The target is a VRR-NUC domain-containing protein from Flavobacteriaceae.

Target sequence: MSEYTEHKAIANYIKMQYPKVIFTSDSSGIRLSIGNAKKMLALKAKYKIPDLIILHPNNDYNGLIIEIKEKSKTPYLKNGNLSTNKHIQEQNKTLEILNINGYKAVFGVGFNECKEIIDNYLKTK

Starting binder sequence: SEQDRRDVQEIIRLFRKAKREKVLTPEDDRELRRLIRRVERVEGPDSLLYQSAKPKHEKVVRRYG

This is the structural model for those sequences.
Amino acid sequence: MSEYTEHKAIANYIKMQYPKVIFTSDSSGIRLSIGNAKKMLALKAKYKIPDLIILHPNNDYNGLIIEIKEKSKTPYLKNGNLSTNKHIQEQNKTLEILNINGYKAVFGVGFNECKEIIDNYLKTK
Amino acid sequence: SEQDRRDVQEIIRLFRKAKREKVLTPEDDRELRRLIRRVERVEGPDSLLYQSAKPKHEKVVRRYG
Repeated sequence: MSEYTEHKAIANYIKMQYPKVIFTSDSSGIRLSIGNAKKMLALKAKYKIPDLIILHPNNDYNGLIIEIKEKSKTPYLKNGNLSTNKHIQEQNKTLEILNINGYKAVFGVGFNECKEIIDNYLKTK
Repeated sequence: SEQDRRDVQEIIRLFRKAKREKVLTPEDDRELRRLIRRVERVEGPDSLLYQSAKPKHEKVVRRYG
């Protein structure tokens, strides 16, 4: 299943199961200012915004941010370490900065993994 | 490197722990200071990682320290 197809399925899942949750699955028009205008966090010239942003806070985090990956492009090596691929490394750095600033920011590999991440996040109060 | 990634993961974990428990223990504060200093050395003082981690640490100390 392609990354777009995974992304579309995840967006439909959220619309159906969590109709009150505000989210976007498009990097255009997403403002990390909802994550408190840490302008250094959202340096547009250096870091790409992850694919999925859920603007619903819980007790632990200000929001959920997922870089969606298709299964054939998992960011992890078999030993669990992050791939040395430059693109993956840059994406991970963005996720790290977002986590430091109070977001739950993770890779999500395939629909089922993303669904579990979203369900667990949204059931935490 | 993988160690650098693990250092950042530990920083994130310790920030979350302090918020969850509403206390920053002296042991955890010492570890945060050590790890953030390493991030400064590896990434540089002007890096987004350091510029995010250092102010967050100061806030956590004020709130939970």

All structures and binding effects described here are computed predictions, and none has been measured.

Q: What does R5N, in the binder's first helix, do to the starting design?

A: Predicted binding is reduced. R5 rests against the target's L82, whereas the variant with the shorter asparagine cannot be placed reliably on the target. Lost reach is a possible cause, but the uncertain structure leaves that open.

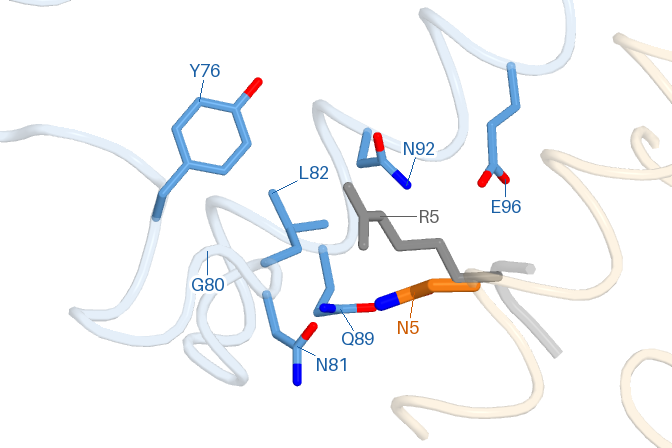
R5N near target N81, L82 and E96, with the old side chain gray, the new one orange and target residues blue. Dashes in these pictures mark polar contacts in a single prediction; the discussion ignores those that don't recur across predictions.

Q: How does K56Q, in the binder's third helix, compare with the starting design?

A: Predicted binding is essentially unchanged. K56 lies against the target's I100 and hydrogen-bonds to its backbone. Glutamine keeps only the packing, which suggests that the bond is dispensable. The starting design remains the running best.

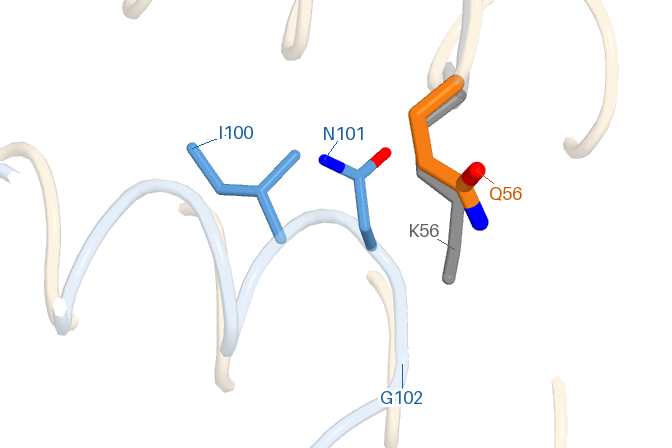
K56Q beside target I100, N101 and G102.

Q: What happens with E2W, at the start of the binder's first helix?

A: The predicted effect is neutral, and E2 stays. Like glutamate, tryptophan touches the target's N81 and hydrogen-bonds to the backbone of L82, and its ring also reaches L77. Meanwhile, binder R5 leaves L82 for a salt bridge with target E96, close to the like-charged K93, and binder L49 loses contact with target I97. These gains and losses may cancel.

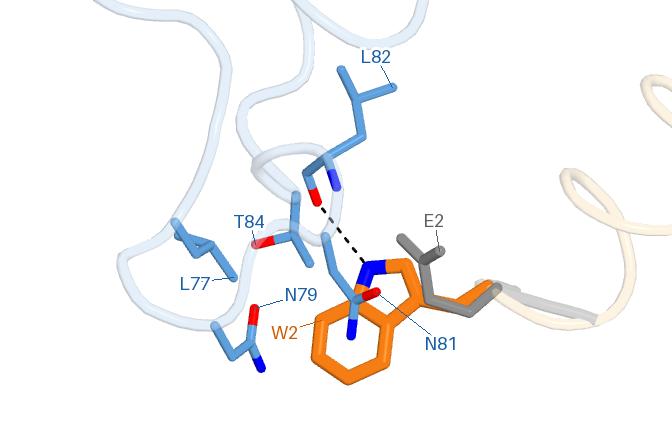
E2W beside target L77, N81 and L82.

Q: How does P55S, in the binder's third helix, fare?

A: It is predicted to strengthen binding and becomes the running best. The contacts do not explain why: neither residue touches the target consistently here, and binder K56 loses its hydrogen bond to target I100. Proline lacks the backbone NH that a helix uses for hydrogen bonding, so serine may let this helix settle better.

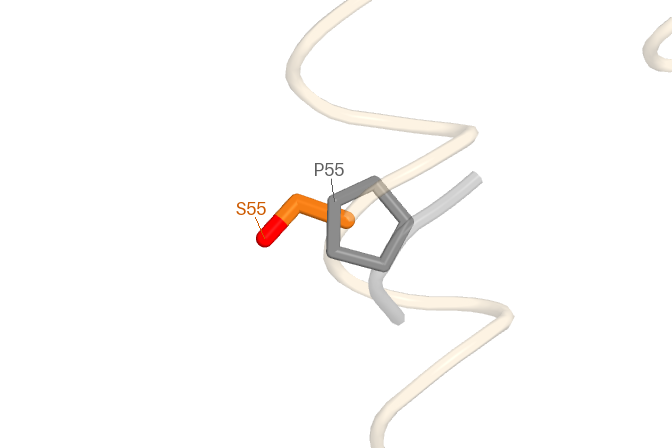
P55S, with no target residue close enough to be drawn.

Q: What comes of adding R16I/S52T, in the binder's first and third helices?

A: Predicted binding is improved, and both substitutions join P55S in the running best. Isoleucine gives up arginine's hydrogen bond to the target's Y61 but nestles against D60 and Y61. S52 only grazes target I97, I100 and N101, while threonine, with its extra methyl group, packs against both isoleucines. Closer nonpolar contact plausibly helps, though neither substitution can be credited alone.

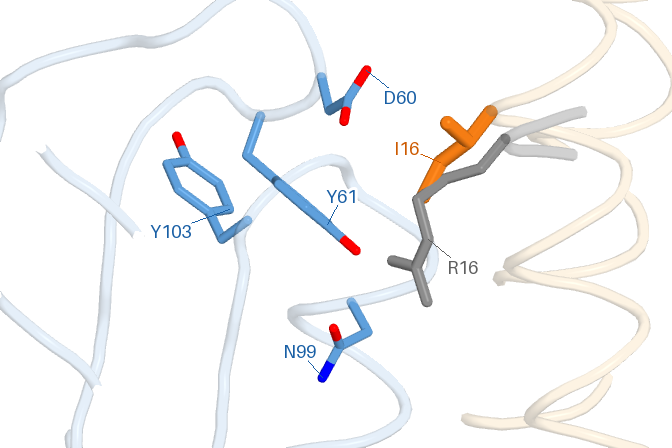
R16I near target D60, Y61, N99 and Y103.

Q: What is the effect of F15A, in the binder's first helix?

A: The variant is predicted to bind worse. F15 only brushes the target's I100, and alanine has no lasting contact. Binder D4 also ends up near target E96, pairing like charges. The large ring may support the binder's own core and thereby position its neighbours.

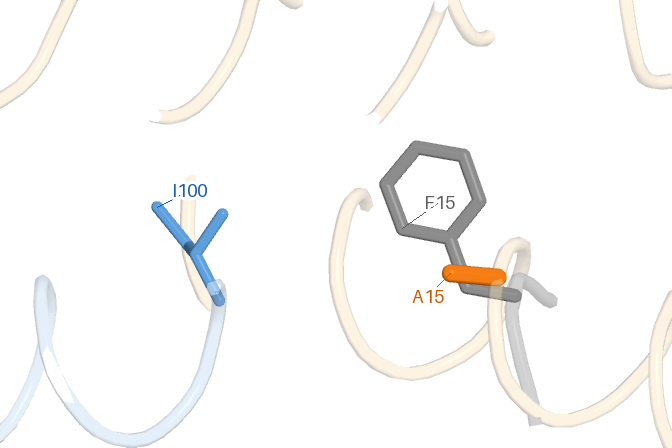
F15A near target I100.

Q: What if the binder's first helix takes E2D/I16R?

A: The predicted effect is negative. The shorter aspartate still touches the target's N81 but loses the hydrogen bond to the L82 backbone. Arginine stays against target Y61, as isoleucine does, and forms a salt bridge and a backbone hydrogen bond with D60. However, binder R20 loses its own salt bridge to D60, so one charge pair merely replaces another. Either substitution could be responsible.

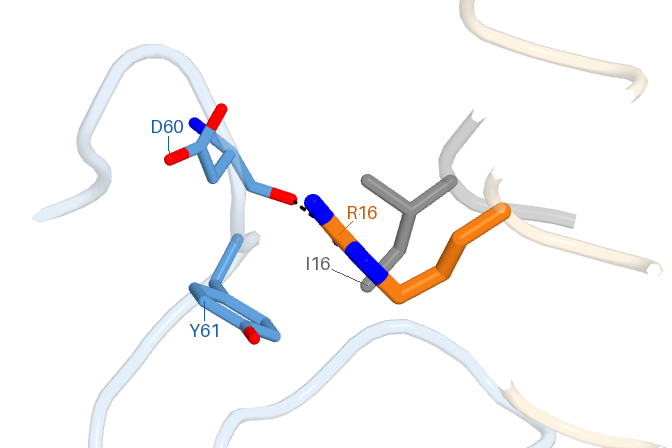
I16R beside target D60 and Y61.

Q: How does E43V, in the binder's second helix, affect the running best?

A: It is predicted to weaken binding. E43 forms a salt bridge with the target's K93, while the short, uncharged valine scarcely reaches that lysine. Losing the charge pair is the likely cost.

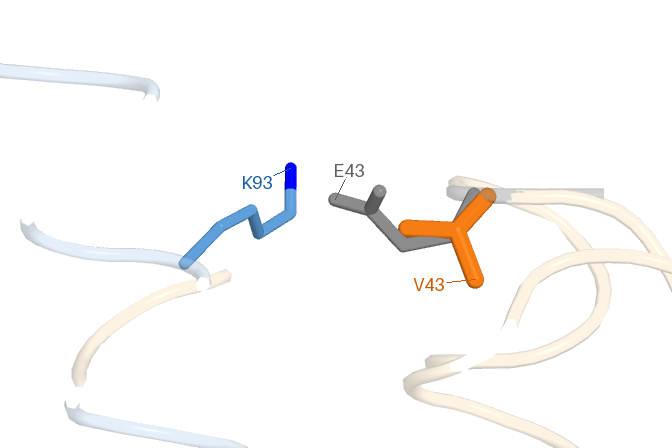
E43V near target K93.

Q: And K19L, in the binder's first helix?

A: Predicted binding is reduced. K19 skims the target's loop from N59 to N62, and leucine keeps only a faint contact with D60. Such light contacts explain little, although a positive charge may suit this polar loop and its aspartate better than a hydrophobic group does.

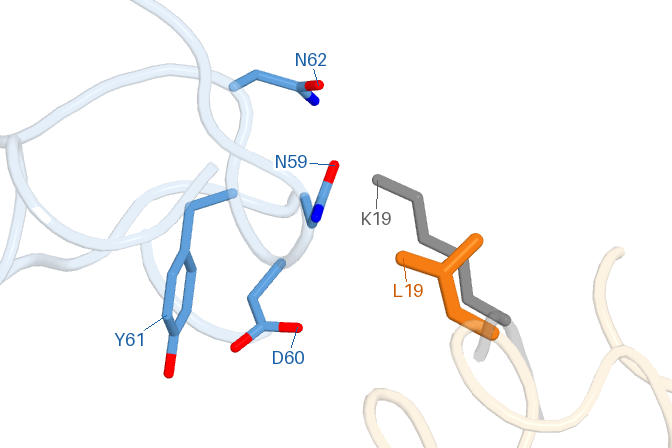
K19L near target N59, D60, Y61 and N62.

Q: What does an aromatic ring do in the binder's first helix, with R5F?

A: This variant is predicted to bind far worse. R5 lies against the target's L82, but phenylalanine sits against N92 instead, and binder E2 loses its hydrogen bond to the L82 backbone. Since asparagine also fares poorly here, the site seems to favor arginine's long, flexible, charged side chain.

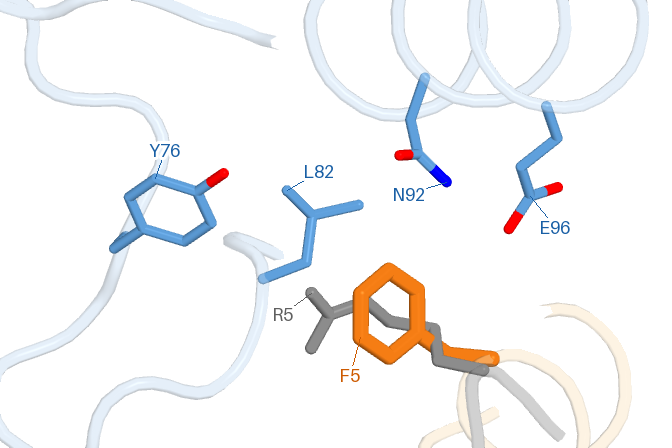
R5F among target Y76, L82, N92 and E96.

Q: What follows from E2A, near the binder's N-terminus?

A: The predicted effect is negative. Glutamate contacts the target's N81 and bonds to the L82 backbone, whereas alanine holds on to neither. A methyl group is probably too short to tie this end of the helix to the target's loop.

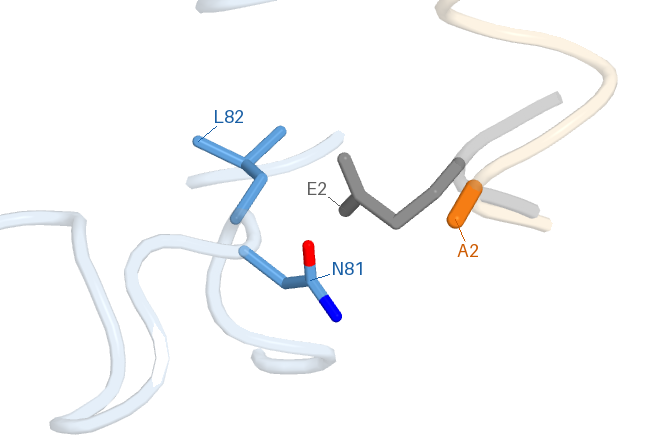
E2A near target N81 and L82.

Q: How does L49I, in the binder's third helix, compare?

A: Predicted binding is about the same, so L49 stays. In the running best, leucine packs against the target's E96 and I97. Isoleucine does likewise and adds I100, with no evident benefit. The site appears to accept either of these similarly sized hydrophobic residues.

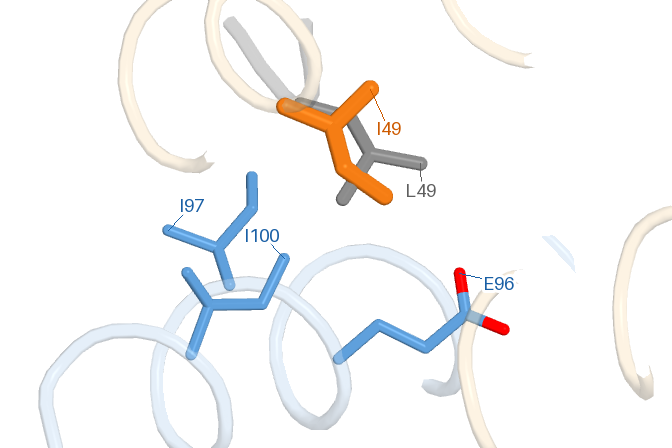
L49I beside target E96, I97 and I100.

Q: What about E2H, at the tip of the binder's first helix?

A: It is predicted to weaken binding. Histidine keeps the contact with the target's N81 and hydrogen-bonds to it, but lacks glutamate's bond to the L82 backbone. That bond survives with tryptophan, where predicted binding holds, and disappears in the variants with aspartate, alanine and histidine, where it falls. The bond therefore seems to matter more than the negative charge.

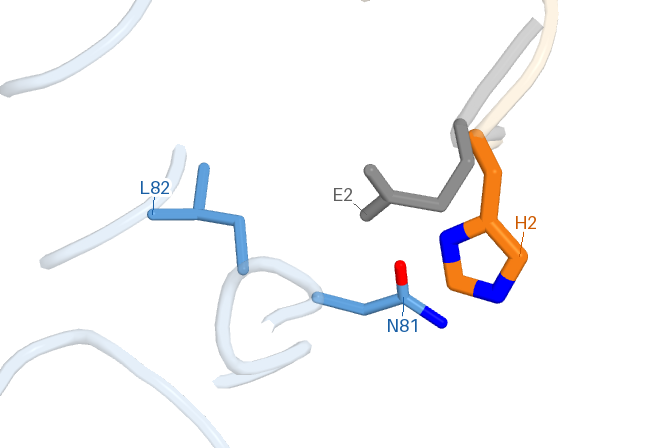
E2H beside target N81 and L82.

Q: What does K56Q do in the binder's third helix, now that P55S/R16I/S52T are present?

A: Predicted binding is improved, and K56Q enters the running best. Lysine and glutamine both simply rest against the target's I100, so the contacts do not account for the gain. One possibility is that K56, already without its backbone hydrogen bond, now has no bond to lose, and a neutral residue suits the hydrophobic surface better. A substitution's predicted effect can depend on the sequence around it.

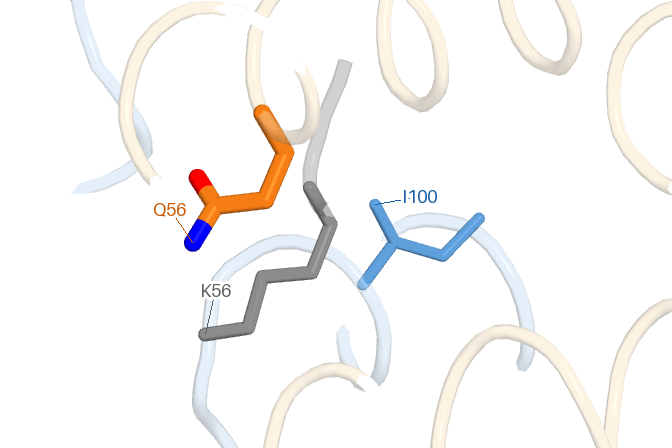
K56Q beside target I100.

Q: What is the result of L48N, in the binder's third helix?

A: Predicted binding is greatly reduced. L48 fits against the target's L43, Y47 and I97, a largely hydrophobic patch, and asparagine retains only I97. The polar amide probably covers this patch poorly and is costly to remove from water.

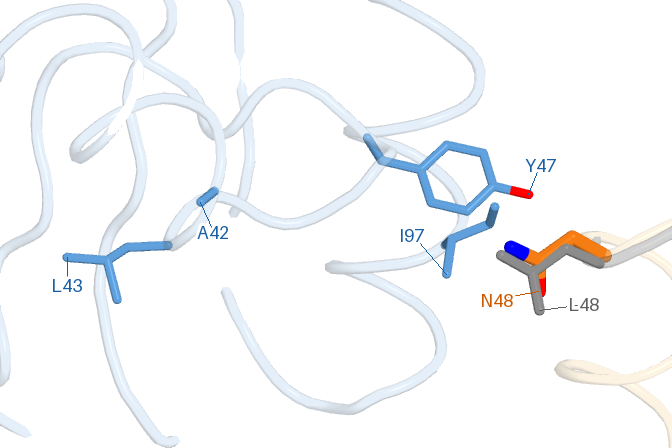
L48N near target A42, L43, Y47 and I97.

Q: How does L48M fare at the same binder position?

A: The variant is predicted to bind worse, though by less than L48N. Methionine keeps the target's Y47 and I97 but loses L43, and binder T52 gains contact with I97. Hydrophobic character seems to be only part of the requirement, with leucine's branched shape fitting better than an unbranched chain.

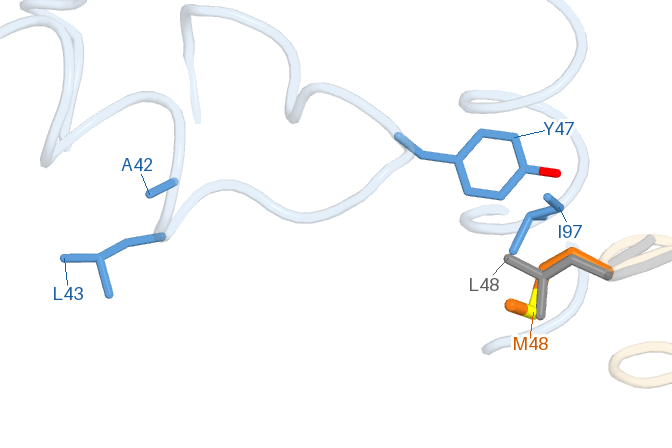
L48M near target A42, L43, Y47 and I97.

Q: What happens with I16V/A53D, in the binder's first and third helices?

A: The predicted effect is strongly negative. The binder docks differently, with V16 against the target's L55, whereas I16 rests on Y61. A53 lightly touches target I100, and aspartate finds no stable partner. A charge beside that hydrophobic residue could be disruptive, as could the smaller valine, and this variant cannot separate the two.

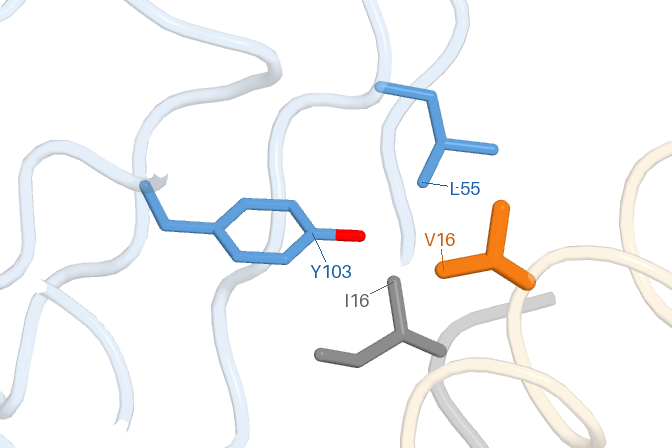
I16V near target L55 and Y103, with the old binder laid onto the new pose.

The best design overall carries R16I/S52T/P55S/K56Q. It is predicted to bind far better than the starting design, and its interface is modelled with confidence.

Final binder sequence: SEQDRRDVQEIIRLFIKAKREKVLTPEDDRELRRLIRRVERVEGPDSLLYQTAKSQHEKVVRRYG

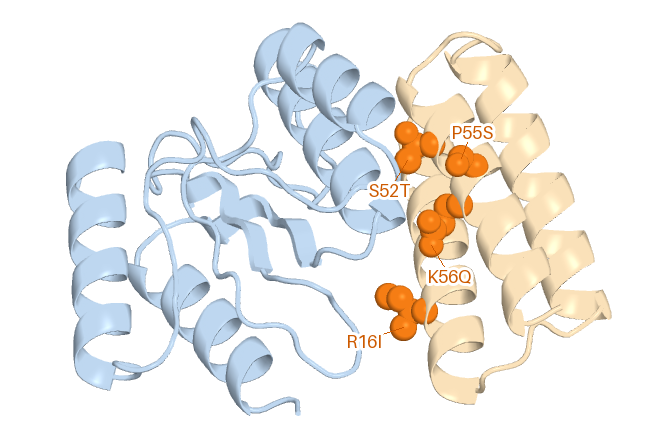
The final complex, with the target pale blue, the binder pale orange and the side chains that differ from the start shown as orange spheres.

The predictions favor close, mostly nonpolar coverage of the target's L43, Y47, I97 and I100. Binder position 48 does best with leucine, and position 49 accepts leucine or isoleucine. Binder I12, T52 and Q56 all lie against target I100, while binder V8 meets E96 and I16 meets Y61, although I16 and T52 show their benefit only as a pair. Serine is preferred to proline at binder position 55, and in the final model it hydrogen-bonds to target K39.

Around this centre, the predictions favor specific polar partners. Binder position 2 needs a residue that keeps the hydrogen bond to the target's L82 backbone, as glutamate or tryptophan does, with arginine nearby at position 5. Binder E43 supplies a negative charge for target K93, and binder R20 a positive one for target D60.

The changes to avoid, by these predictions, are a polar or unbranched replacement for binder L48, asparagine or phenylalanine at position 5, loss of the charge at position 43, and the I16V/A53D pair. Binder F15 and K19 are also worth keeping, since replacing either is predicted to weaken binding even though they hardly reach the target.